Engineer: A tryptophan sits on one of the helices of this site, in an ImmA/IrrE family metallo-endopeptidase from Kocuria. The target sequence is: MFDPLALAGKHGILMQCAPLRASGGCTDGQRVWLDEHLTDLEARCALTHEIVNISRGYDRHQLAAMDDLVRAQTAWLLVPPEAITKHVGSQLDEWHLAQELGVTERMLVDRLHFASAVELQALREAGVLGWVAC

The starting antibody Fv is: VH: QVQLVQSGAEVKKPGASVKVSCKASGYTFTNYYIHWVRQAPGQGLEWMGYIIPYLGAASYHQNFKDRVTMTRDTSISTAYMELSRLRSDDTAVYYCARNLGPYPYFFAMGIWGQGTTVTVSS VL: DIVMSQSPSSLSASVGDRVTITCKSSQSLYSRSYGNLGLAWYQQKPGKSPKLLIYWASNRASGVPDRFSGSGSGTDFTLTISSLQPEDFATYYCQQQGEYSTFGQGTKLEIK

The two are predicted to dock like this:
């Protein structure tokens, strides 16, 4: 399983907890602050997001397109192919799949949002996600 | 050190099939899409499709969908393109190419194989 | 399919010249958050594989000299080579970077 704590340590990224208002985490390019009330899953996702932000050359004047790049890369690191293939045929709903993957449901939604149409269809056909007749 | 190495040149008769291999090294094969692009002598680049290696799912350009099959073997980090019912106008150099980044929205092709010449003649 | 039209088809220039190649798409490539990431440029020399120069219209790939620049958005895109070098005489292709990719027909840049 991808470990953002190990990655932060490898790259000398300093971490603190703080009472944050609007987000689960933030960075100044060298340190990451995580909200002190995050669950473990939320913290894993938030830390990964800020590491990706730093690795892409943190800039206070980020454009909306750069936010999508950070979100997409974050989702891919947390939900890589090897994690997904463990759930072929599982038919899990999004919440249970997110729990099994060790991510928030919002992070799983991001992963699926940034997947190609071909990838999404193949994941449904492989039974990674449960399908419920409407 | 990131490389795509393709199988050797092939000579085929009309109506035959050809299967070109593309062996990847120096990166995690299942994290990147593999595209196939061909180039007829003196002509431009023509995109044929891509494969998603961890799923084995492929997307084909409409011009090839009836004749092309893209597969992979993840155990040997190798992608394959098979083109059937060959015609003389299928004579081309066939390239495999990897996405620049490990996620789908990086559809630019950052790493290219050396190309495989396929000649179709009677 | 999105059609990519390059102009000119061929161009003669001298070492040191500034060269501009254009690419026009049949529909907008701008701001679709995922399936439509803009435009890439490739260089190809005879007998060689293509080499990525520019992705997302304006980002230089690793190892590409800064004399290469890309610009544009929507339907109109430009590759500029600010001061031609002998190694820059090649054919250049644009590519739309959607889930279904298409290439322009190419622009051959020859020495005058």
């Amino acid at each position: 399983m991808f470990d953002p704590l190990a990655l932060a340590g490898k790259h000398g990224i300093l971490m603190q907890c703080a009472p944050l208002r609007a987000s689960g985490g933030c960075t100044d390019g060298q340190r990451v602050w995580l909200d002190e009330h995050l669950t473990d899953l939320e913290a894993r996702c938030a830390l990964t997001h800020e590491i990706v932000n730093i690795s892409r050359g943190y800039d206070r004047h980020q454009l909306a397109a750069m936010d999508d790049l950070v979100r997409a890369q974050t989702a891919w690191l947390l939900v890589p192919p090897e994690a997904i293939t463990k759930h072929v045929g599982s038919q899990l709903d999004e919440w249970h799949l997110a729990q099994e993957l060790g991510v928030t449901e919002r992070m799983l939604v991001d992963r699926l949002h940034f997947a190609s149409a071909v990838e999404l269809q193949a994941l449904r056909e492989a039974g990674v996600l449960g399908w419920v007749a409407c | 050190q990131v490389q795509l190495v393709q199988s050797g040149a092939e000579v085929k008769k009309p109506g035959a099939s050809v299967k070109v291999s593309c062996k990847a090294s120096g990166y995690t094969f299942t994290n990147y899409y593999i595209h196939w692009v061909r180039q007829a002598p003196g002509q431009g680049l023509e995109w044929m499709g891509y494969i998603i290696p961890y799923l084995g799912a492929a997307s084909y350009h409409q011009n090839f969908k009836d004749r092309v099959t893209m597969t992979r073997d993840t155990s040997i980090s190798t992608a394959y393109m098979e083109l059937s019912r060959l015609r003389s106008d299928d004579t081309a150099v066939y390239y495999c190419a990897r996405n620049l980044g490990p996620y789908p929205y990086f559809f630019a092709m950052g790493i290219w194989g050396q190309g495989t010449t396929v000649t179709v003649s009677s | 399919d999105i059609v990519m039209s390059q102009s000119p088809s061929s161009l003669s220039a001298s070492v040191g010249d500034r060269v501009t190649i254009t690419c026009k798409s049949s529909q907008s490539l701008y701001s679709r958050s995922y399936g439509n990431l803009g435009l890439a440029w490739y260089q190809q020399k005879p007998g060689k594989s293509p080499k990525l120069l520019i992705y997302w219209a304006s980002n230089r790939a690793s190892g590409v000299p800064d004399r290469f620049s890309g610009s544009g958005s929507g339907t109109d895109f430009t590759l500029t080579i600010s001061s031609l070098q002998p190694e820059d005489f090649a054919t250049y292709y644009c590519q739309q970077q959607g889930e279904y990719s298409t290439f322009g027909q190419g622009t051959k840049l020859e020495i005058k």

Analyst: Every structure and binding effect here is a computed estimate that only experiments could confirm. Numbering runs sequentially along each chain. HC and LC mark the antibody's heavy and light chains, and unmarked residues belong to the target.

Engineer: What comes of HC asparagine 31 to tyrosine with LC glycine 35 to serine?

Analyst: The calculation favors the pair, which becomes the incumbent, the design to beat. In CDR-H1, HC Asn31 only grazes the target's Trp76, Pro81 and Glu82, whereas tyrosine rests against them and hydrogen-bonds to Glu82. LC Ser35, in CDR-L1, adds faint contact with Ala65 and Asp68. Either replacement could be responsible.

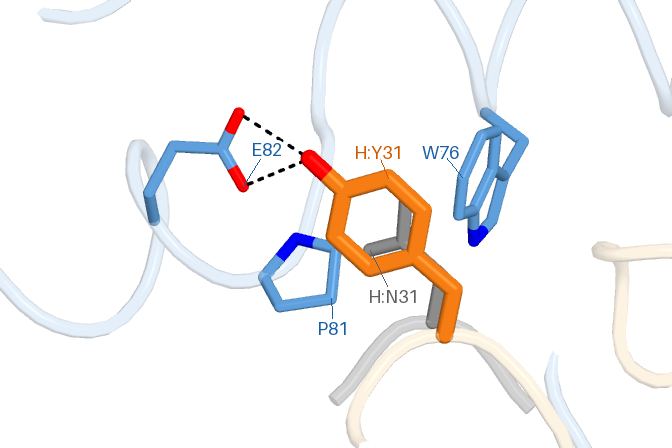
HC asparagine 31 to tyrosine, with the old side chain gray, the new one orange, and target Trp76, Pro81 and Glu82 blue. These views use one predicted model apiece and draw its polar contacts as dashes; the text counts only contacts that most of the models share.

Engineer: And LC arginine 32 to leucine with LC glutamate 99 to histidine?

Analyst: That candidate is disfavored. LC Glu99, in CDR-L3, lies against Ser116 and Ala117 and hydrogen-bonds to the Ala117 backbone, while LC Arg32 brushes His113. Neither new residue keeps a steady contact, and the lost bond may be the greater cost.

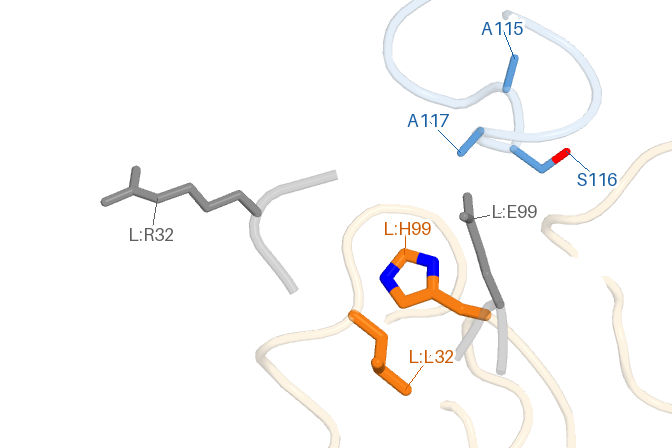
LC glutamate 99 to histidine and LC arginine 32 to leucine, with target Ala115, Ser116 and Ala117.

Engineer: How about LC serine 33 to lysine?

Analyst: It is favored and joins the incumbent. Serine hardly reaches His113 and Phe114, but lysine lies along both and hydrogen-bonds to the Ala115 backbone. Its length probably supplies packing surface while delivering an amine to that loop.

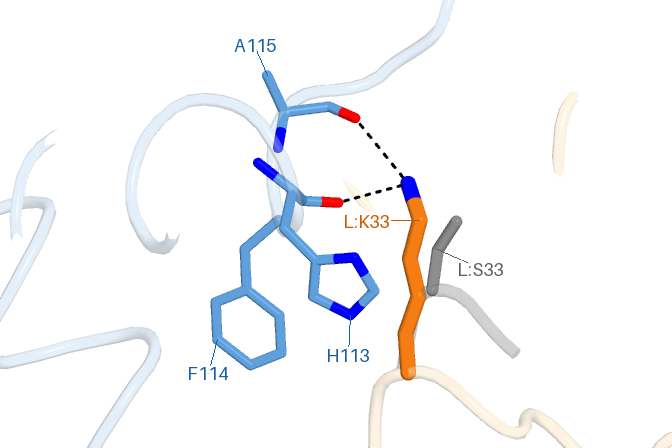
LC serine 33 to lysine, beside target His113, Phe114 and Ala115.

Engineer: What about HC tyrosine 54 to threonine with HC alanine 57 to tryptophan?

Analyst: The calculation strongly disfavors this CDR-H2 pair. In the incumbent, HC Tyr54 nestles against Pro81, Ile84 and Glu119, hydrogen-bonding to the glutamate, and HC Ala57 skims Val118 and Ala122. The candidate cannot be placed reliably, so lost ring packing and added crowding are only possible explanations.

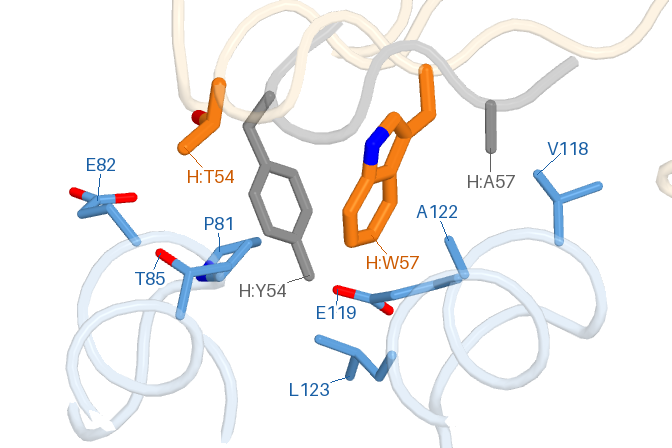
HC tyrosine 54 to threonine and HC alanine 57 to tryptophan, with target Pro81, Val118, Glu119 and Ala122.

Engineer: HC serine 59 to valine, together with LC tyrosine 34 to asparagine?

Analyst: It is disfavored by a wide margin. Valine meets Val118 more fully than serine, but asparagine gives up the tyrosine's contact with Phe114. LC Lys33 also leaves Phe114, and HC Tyr33 and HC Tyr50 lose packing. Uncovering that hydrophobic target ring plausibly hurts, though neither replacement is isolated.

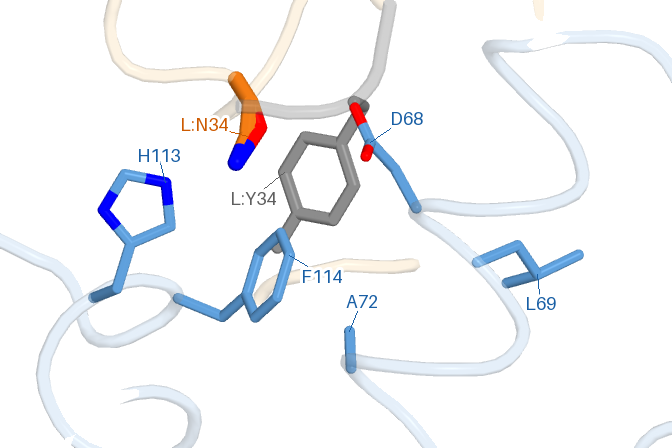
LC tyrosine 34 to asparagine, near target Leu69, His113 and Phe114.

Engineer: Where does HC tyrosine 33 to arginine with LC arginine 32 to asparagine land?

Analyst: About level, so the incumbent stays. HC Tyr33's hydrogen bonds to Ser116 and Glu119 disappear, as do LC Arg32's glancing contact with Asp68 and some packing elsewhere. Perhaps in compensation, HC Tyr50 bonds to Ser116, HC Ser59 meets Val118, and HC Tyr105 settles against Phe114.

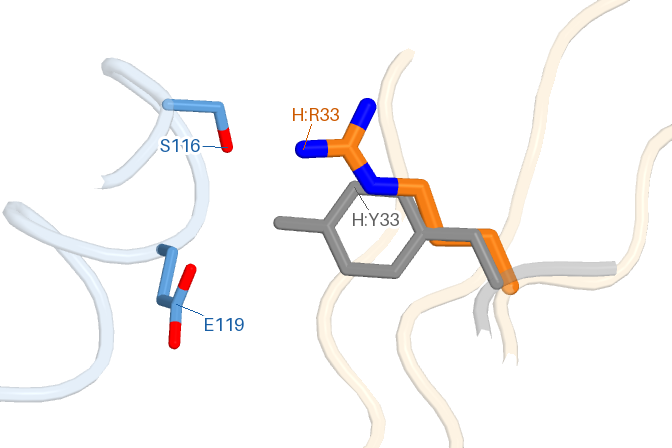
HC tyrosine 33 to arginine, beside target Ser116 and Glu119.

Engineer: And HC tyrosine 31 to asparagine with HC tyrosine 103 to phenylalanine?

Analyst: The calculation is essentially indifferent, and neither is kept. HC Asn31 retains Pro81 but loses Trp76 and Glu82. In CDR-H3, HC Phe103 lacks the hydroxyl that bonds to Arg56 and Gln73, though it keeps packing against Gln73 and adds Trp76. LC Tyr34 gains a bond to the Phe114 backbone. The lost bonds seem either modest in value or offset.

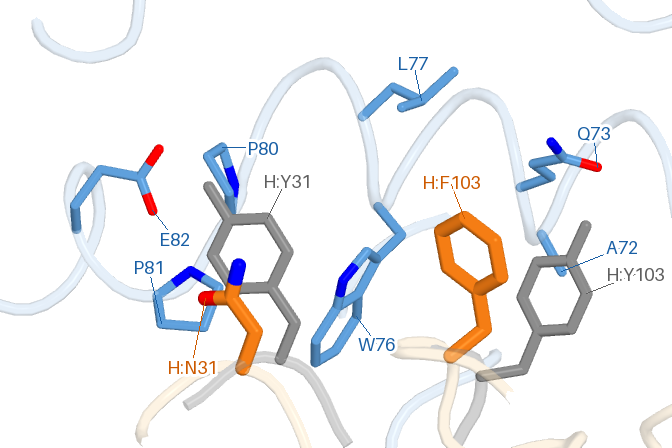
HC tyrosine 103 to phenylalanine and HC tyrosine 31 to asparagine, with target Gln73, Trp76, Pro81 and Glu82.

Engineer: What happens with HC tyrosine 50 to lysine and HC leucine 55 to glutamine?

Analyst: They are heavily disfavored. HC Tyr50 normally covers Val118, and HC Leu55 fits against Glu119, Ala122 and Leu123. No trustworthy arrangement emerges for the candidate, but polar side chains presumably suit this largely hydrophobic helix face poorly.

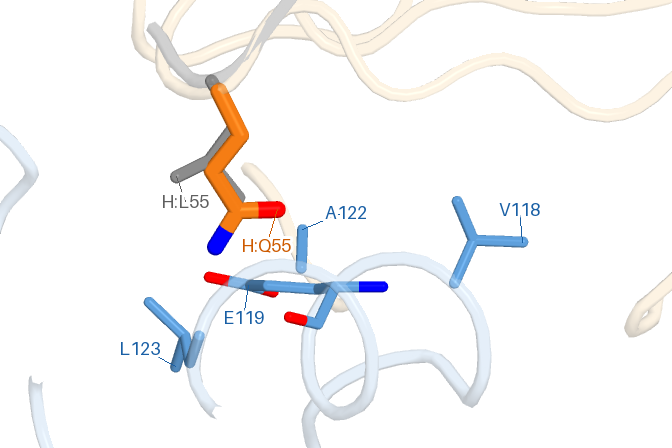
HC leucine 55 to glutamine, overlaid on the incumbent's pose beside target Val118, Glu119, Ala122 and Leu123.

Engineer: How does HC tyrosine 54 to glutamate fare?

Analyst: The calculation disfavors it sharply. Glutamate keeps Pro81 but loses Ile84 and Glu119, and brings its negative charge close to Glu82. HC Tyr31 and HC Tyr33 lose contacts too. Repulsion probably compounds the loss of the ring, which the threonine candidate also lacks.

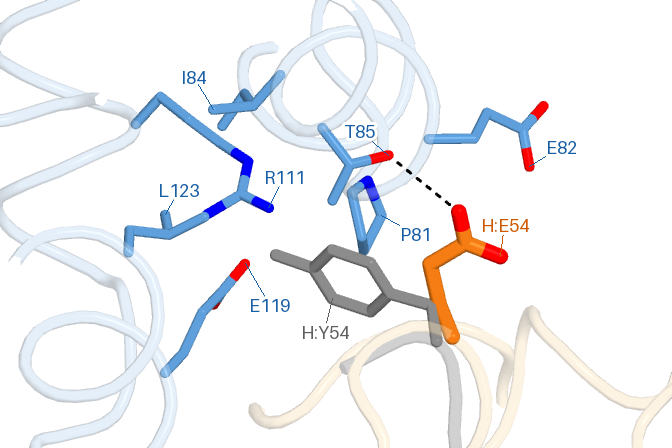
HC tyrosine 54 to glutamate, among target Pro81, Glu82, Ile84 and Glu119.

Engineer: HC alanine 57 to tryptophan with LC lysine 33 to tryptophan?

Analyst: This candidate is strongly disfavored. Bulky rings replace a small residue near Val118 and Ala122 and the lysine that bonds to Ala115. The resulting complex is too uncertain to read. Both candidates containing HC Trp57 fare badly, hinting at limited room, but each carries another replacement.

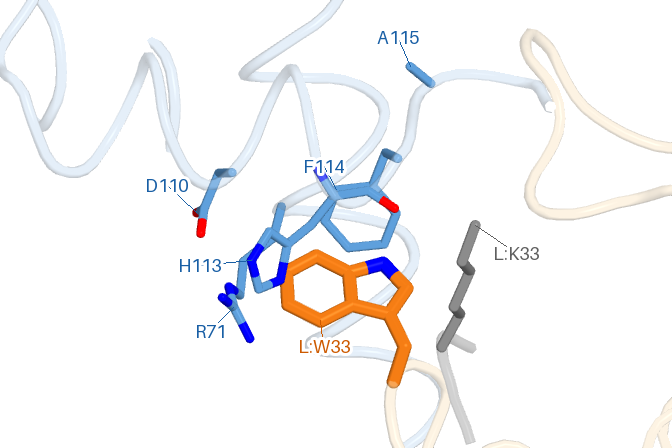
LC lysine 33 to tryptophan, near target His113, Phe114 and Ala115.

Engineer: What about LC lysine 33 to isoleucine?

Analyst: It is disfavored. Isoleucine still meets Phe114 but loses His113 and the Ala115 bond, and LC Ser35 no longer bonds to Asp68. Hydrophobic bulk apparently cannot substitute for lysine's reach and polar tip.

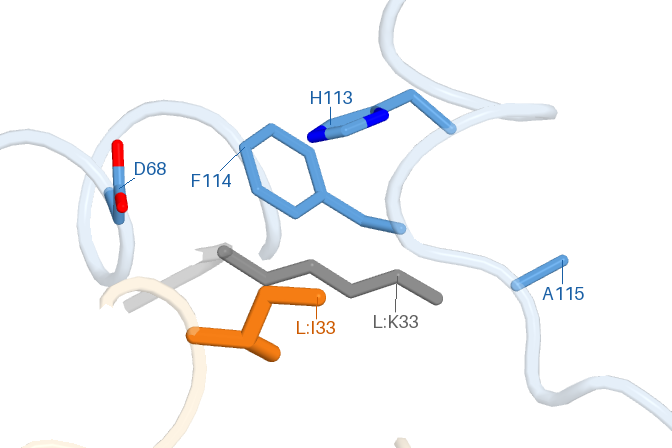
LC lysine 33 to isoleucine, with target Asp68, His113, Phe114 and Ala115.

Engineer: And HC isoleucine 52 to valine with HC tyrosine 105 to proline?

Analyst: The calculation favors them, and both enter the incumbent. HC Tyr105 only skims Phe114, whereas proline sits against Leu69 and Ala72. HC Val52 makes less contact than isoleucine does with Val118 and Glu119, while HC Ser59 closes on Val118. Proline's compact ring may suit its nonpolar patch and steady CDR-H3, but the credit belongs to the pair.

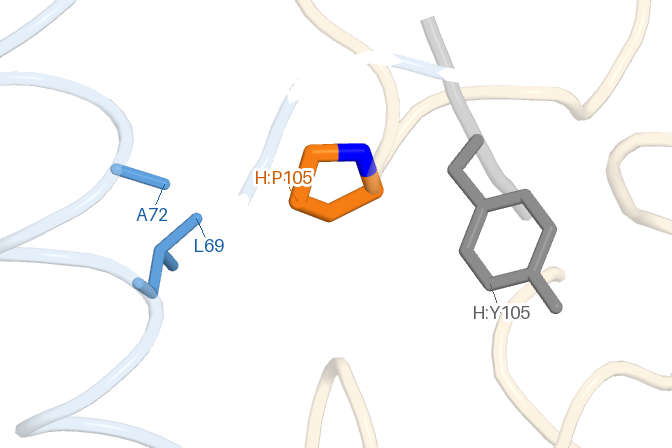
HC tyrosine 105 to proline beside target Leu69 and Ala72, with the previous binder overlaid on the new pose.

Engineer: How about HC alanine 57 to glycine with LC serine 35 to tyrosine?

Analyst: That pair is disfavored. Glycine, like alanine, just brushes Val118 and Ala122. Tyrosine keeps Ala65 but forfeits serine's packing and hydrogen bond with Asp68. Elsewhere, CDR-H2 contacts shift, HC Phe106 leaves Leu69, and LC Tyr34 leaves Phe114. The larger ring may disturb its neighbors, or glycine may loosen its loop.

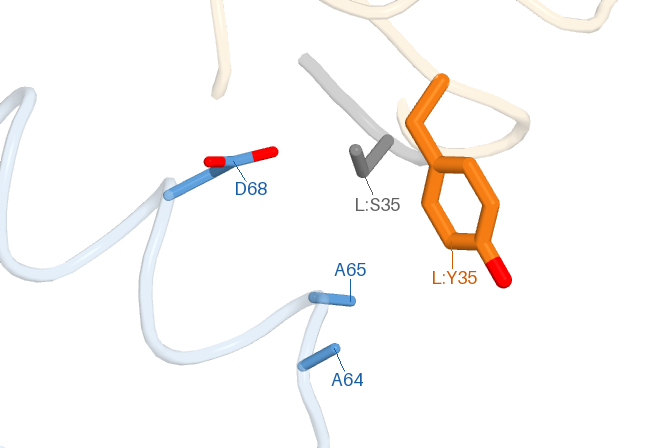
LC serine 35 to tyrosine, near target Ala64, Ala65 and Asp68.

Engineer: And HC leucine 55 to asparagine?

Analyst: It is strongly disfavored. Leucine's fit against Glu119, Ala122 and Leu123 gives way to a complex with no dependable geometry. Together with the glutamine candidate, this suggests the position needs a hydrophobic side chain.

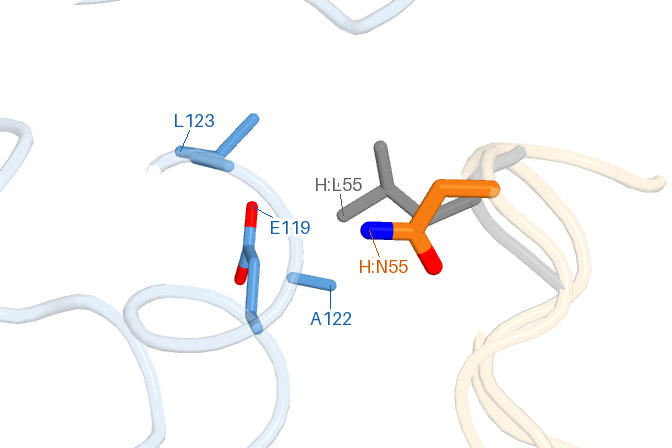
HC leucine 55 to asparagine, overlaid on the incumbent's pose beside target Glu119, Ala122 and Leu123.

Engineer: Which design comes out best overall?

Analyst: The one carrying HC Tyr31, HC Val52, HC Pro105, LC Lys33 and LC Ser35. The calculation strongly favors it over the start, with moderate confidence in its interface. Its sequence is: VH: QVQLVQSGAEVKKPGASVKVSCKASGYTFTYYYIHWVRQAPGQGLEWMGYIVPYLGAASYHQNFKDRVTMTRDTSISTAYMELSRLRSDDTAVYYCARNLGPYPPFFAMGIWGQGTTVTVSS VL: DIVMSQSPSSLSASVGDRVTITCKSSQSLYSRKYSNLGLAWYQQKPGKSPKLLIYWASNRASGVPDRFSGSGSGTDFTLTISSLQPEDFATYYCQQQGEYSTFGQGTKLEIK

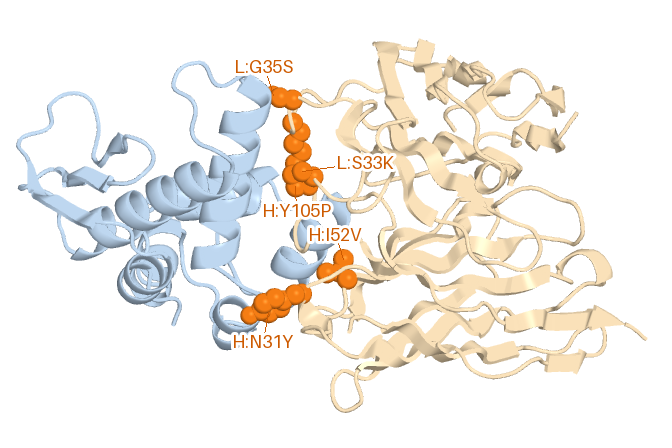
The whole final complex, with the target pale blue, the binder pale orange, and side chains that differ from the start as orange spheres.

Engineer: So what does this target want from a binder?

Analyst: The predictions most clearly favor aromatic HC Tyr54 against Pro81, Ile84 and Glu119, hydrophobic HC Leu55 against Ala122 and Leu123, and long, amine-tipped LC Lys33 reaching the Ala115 backbone.

Paired replacements give softer support to LC Tyr34 on Phe114, small polar LC Ser35 at Asp68, LC Glu99 at Ala117, and compact HC Pro105 on Leu69 and Ala72. HC Tyr31, HC Tyr33 and HC Tyr103 form hydrogen bonds but appear more replaceable.

The predictions argue against an acid at HC 54, polar amides at HC 55, a purely hydrophobic residue at LC 33 and, less certainly, large rings at HC 57 or LC 35.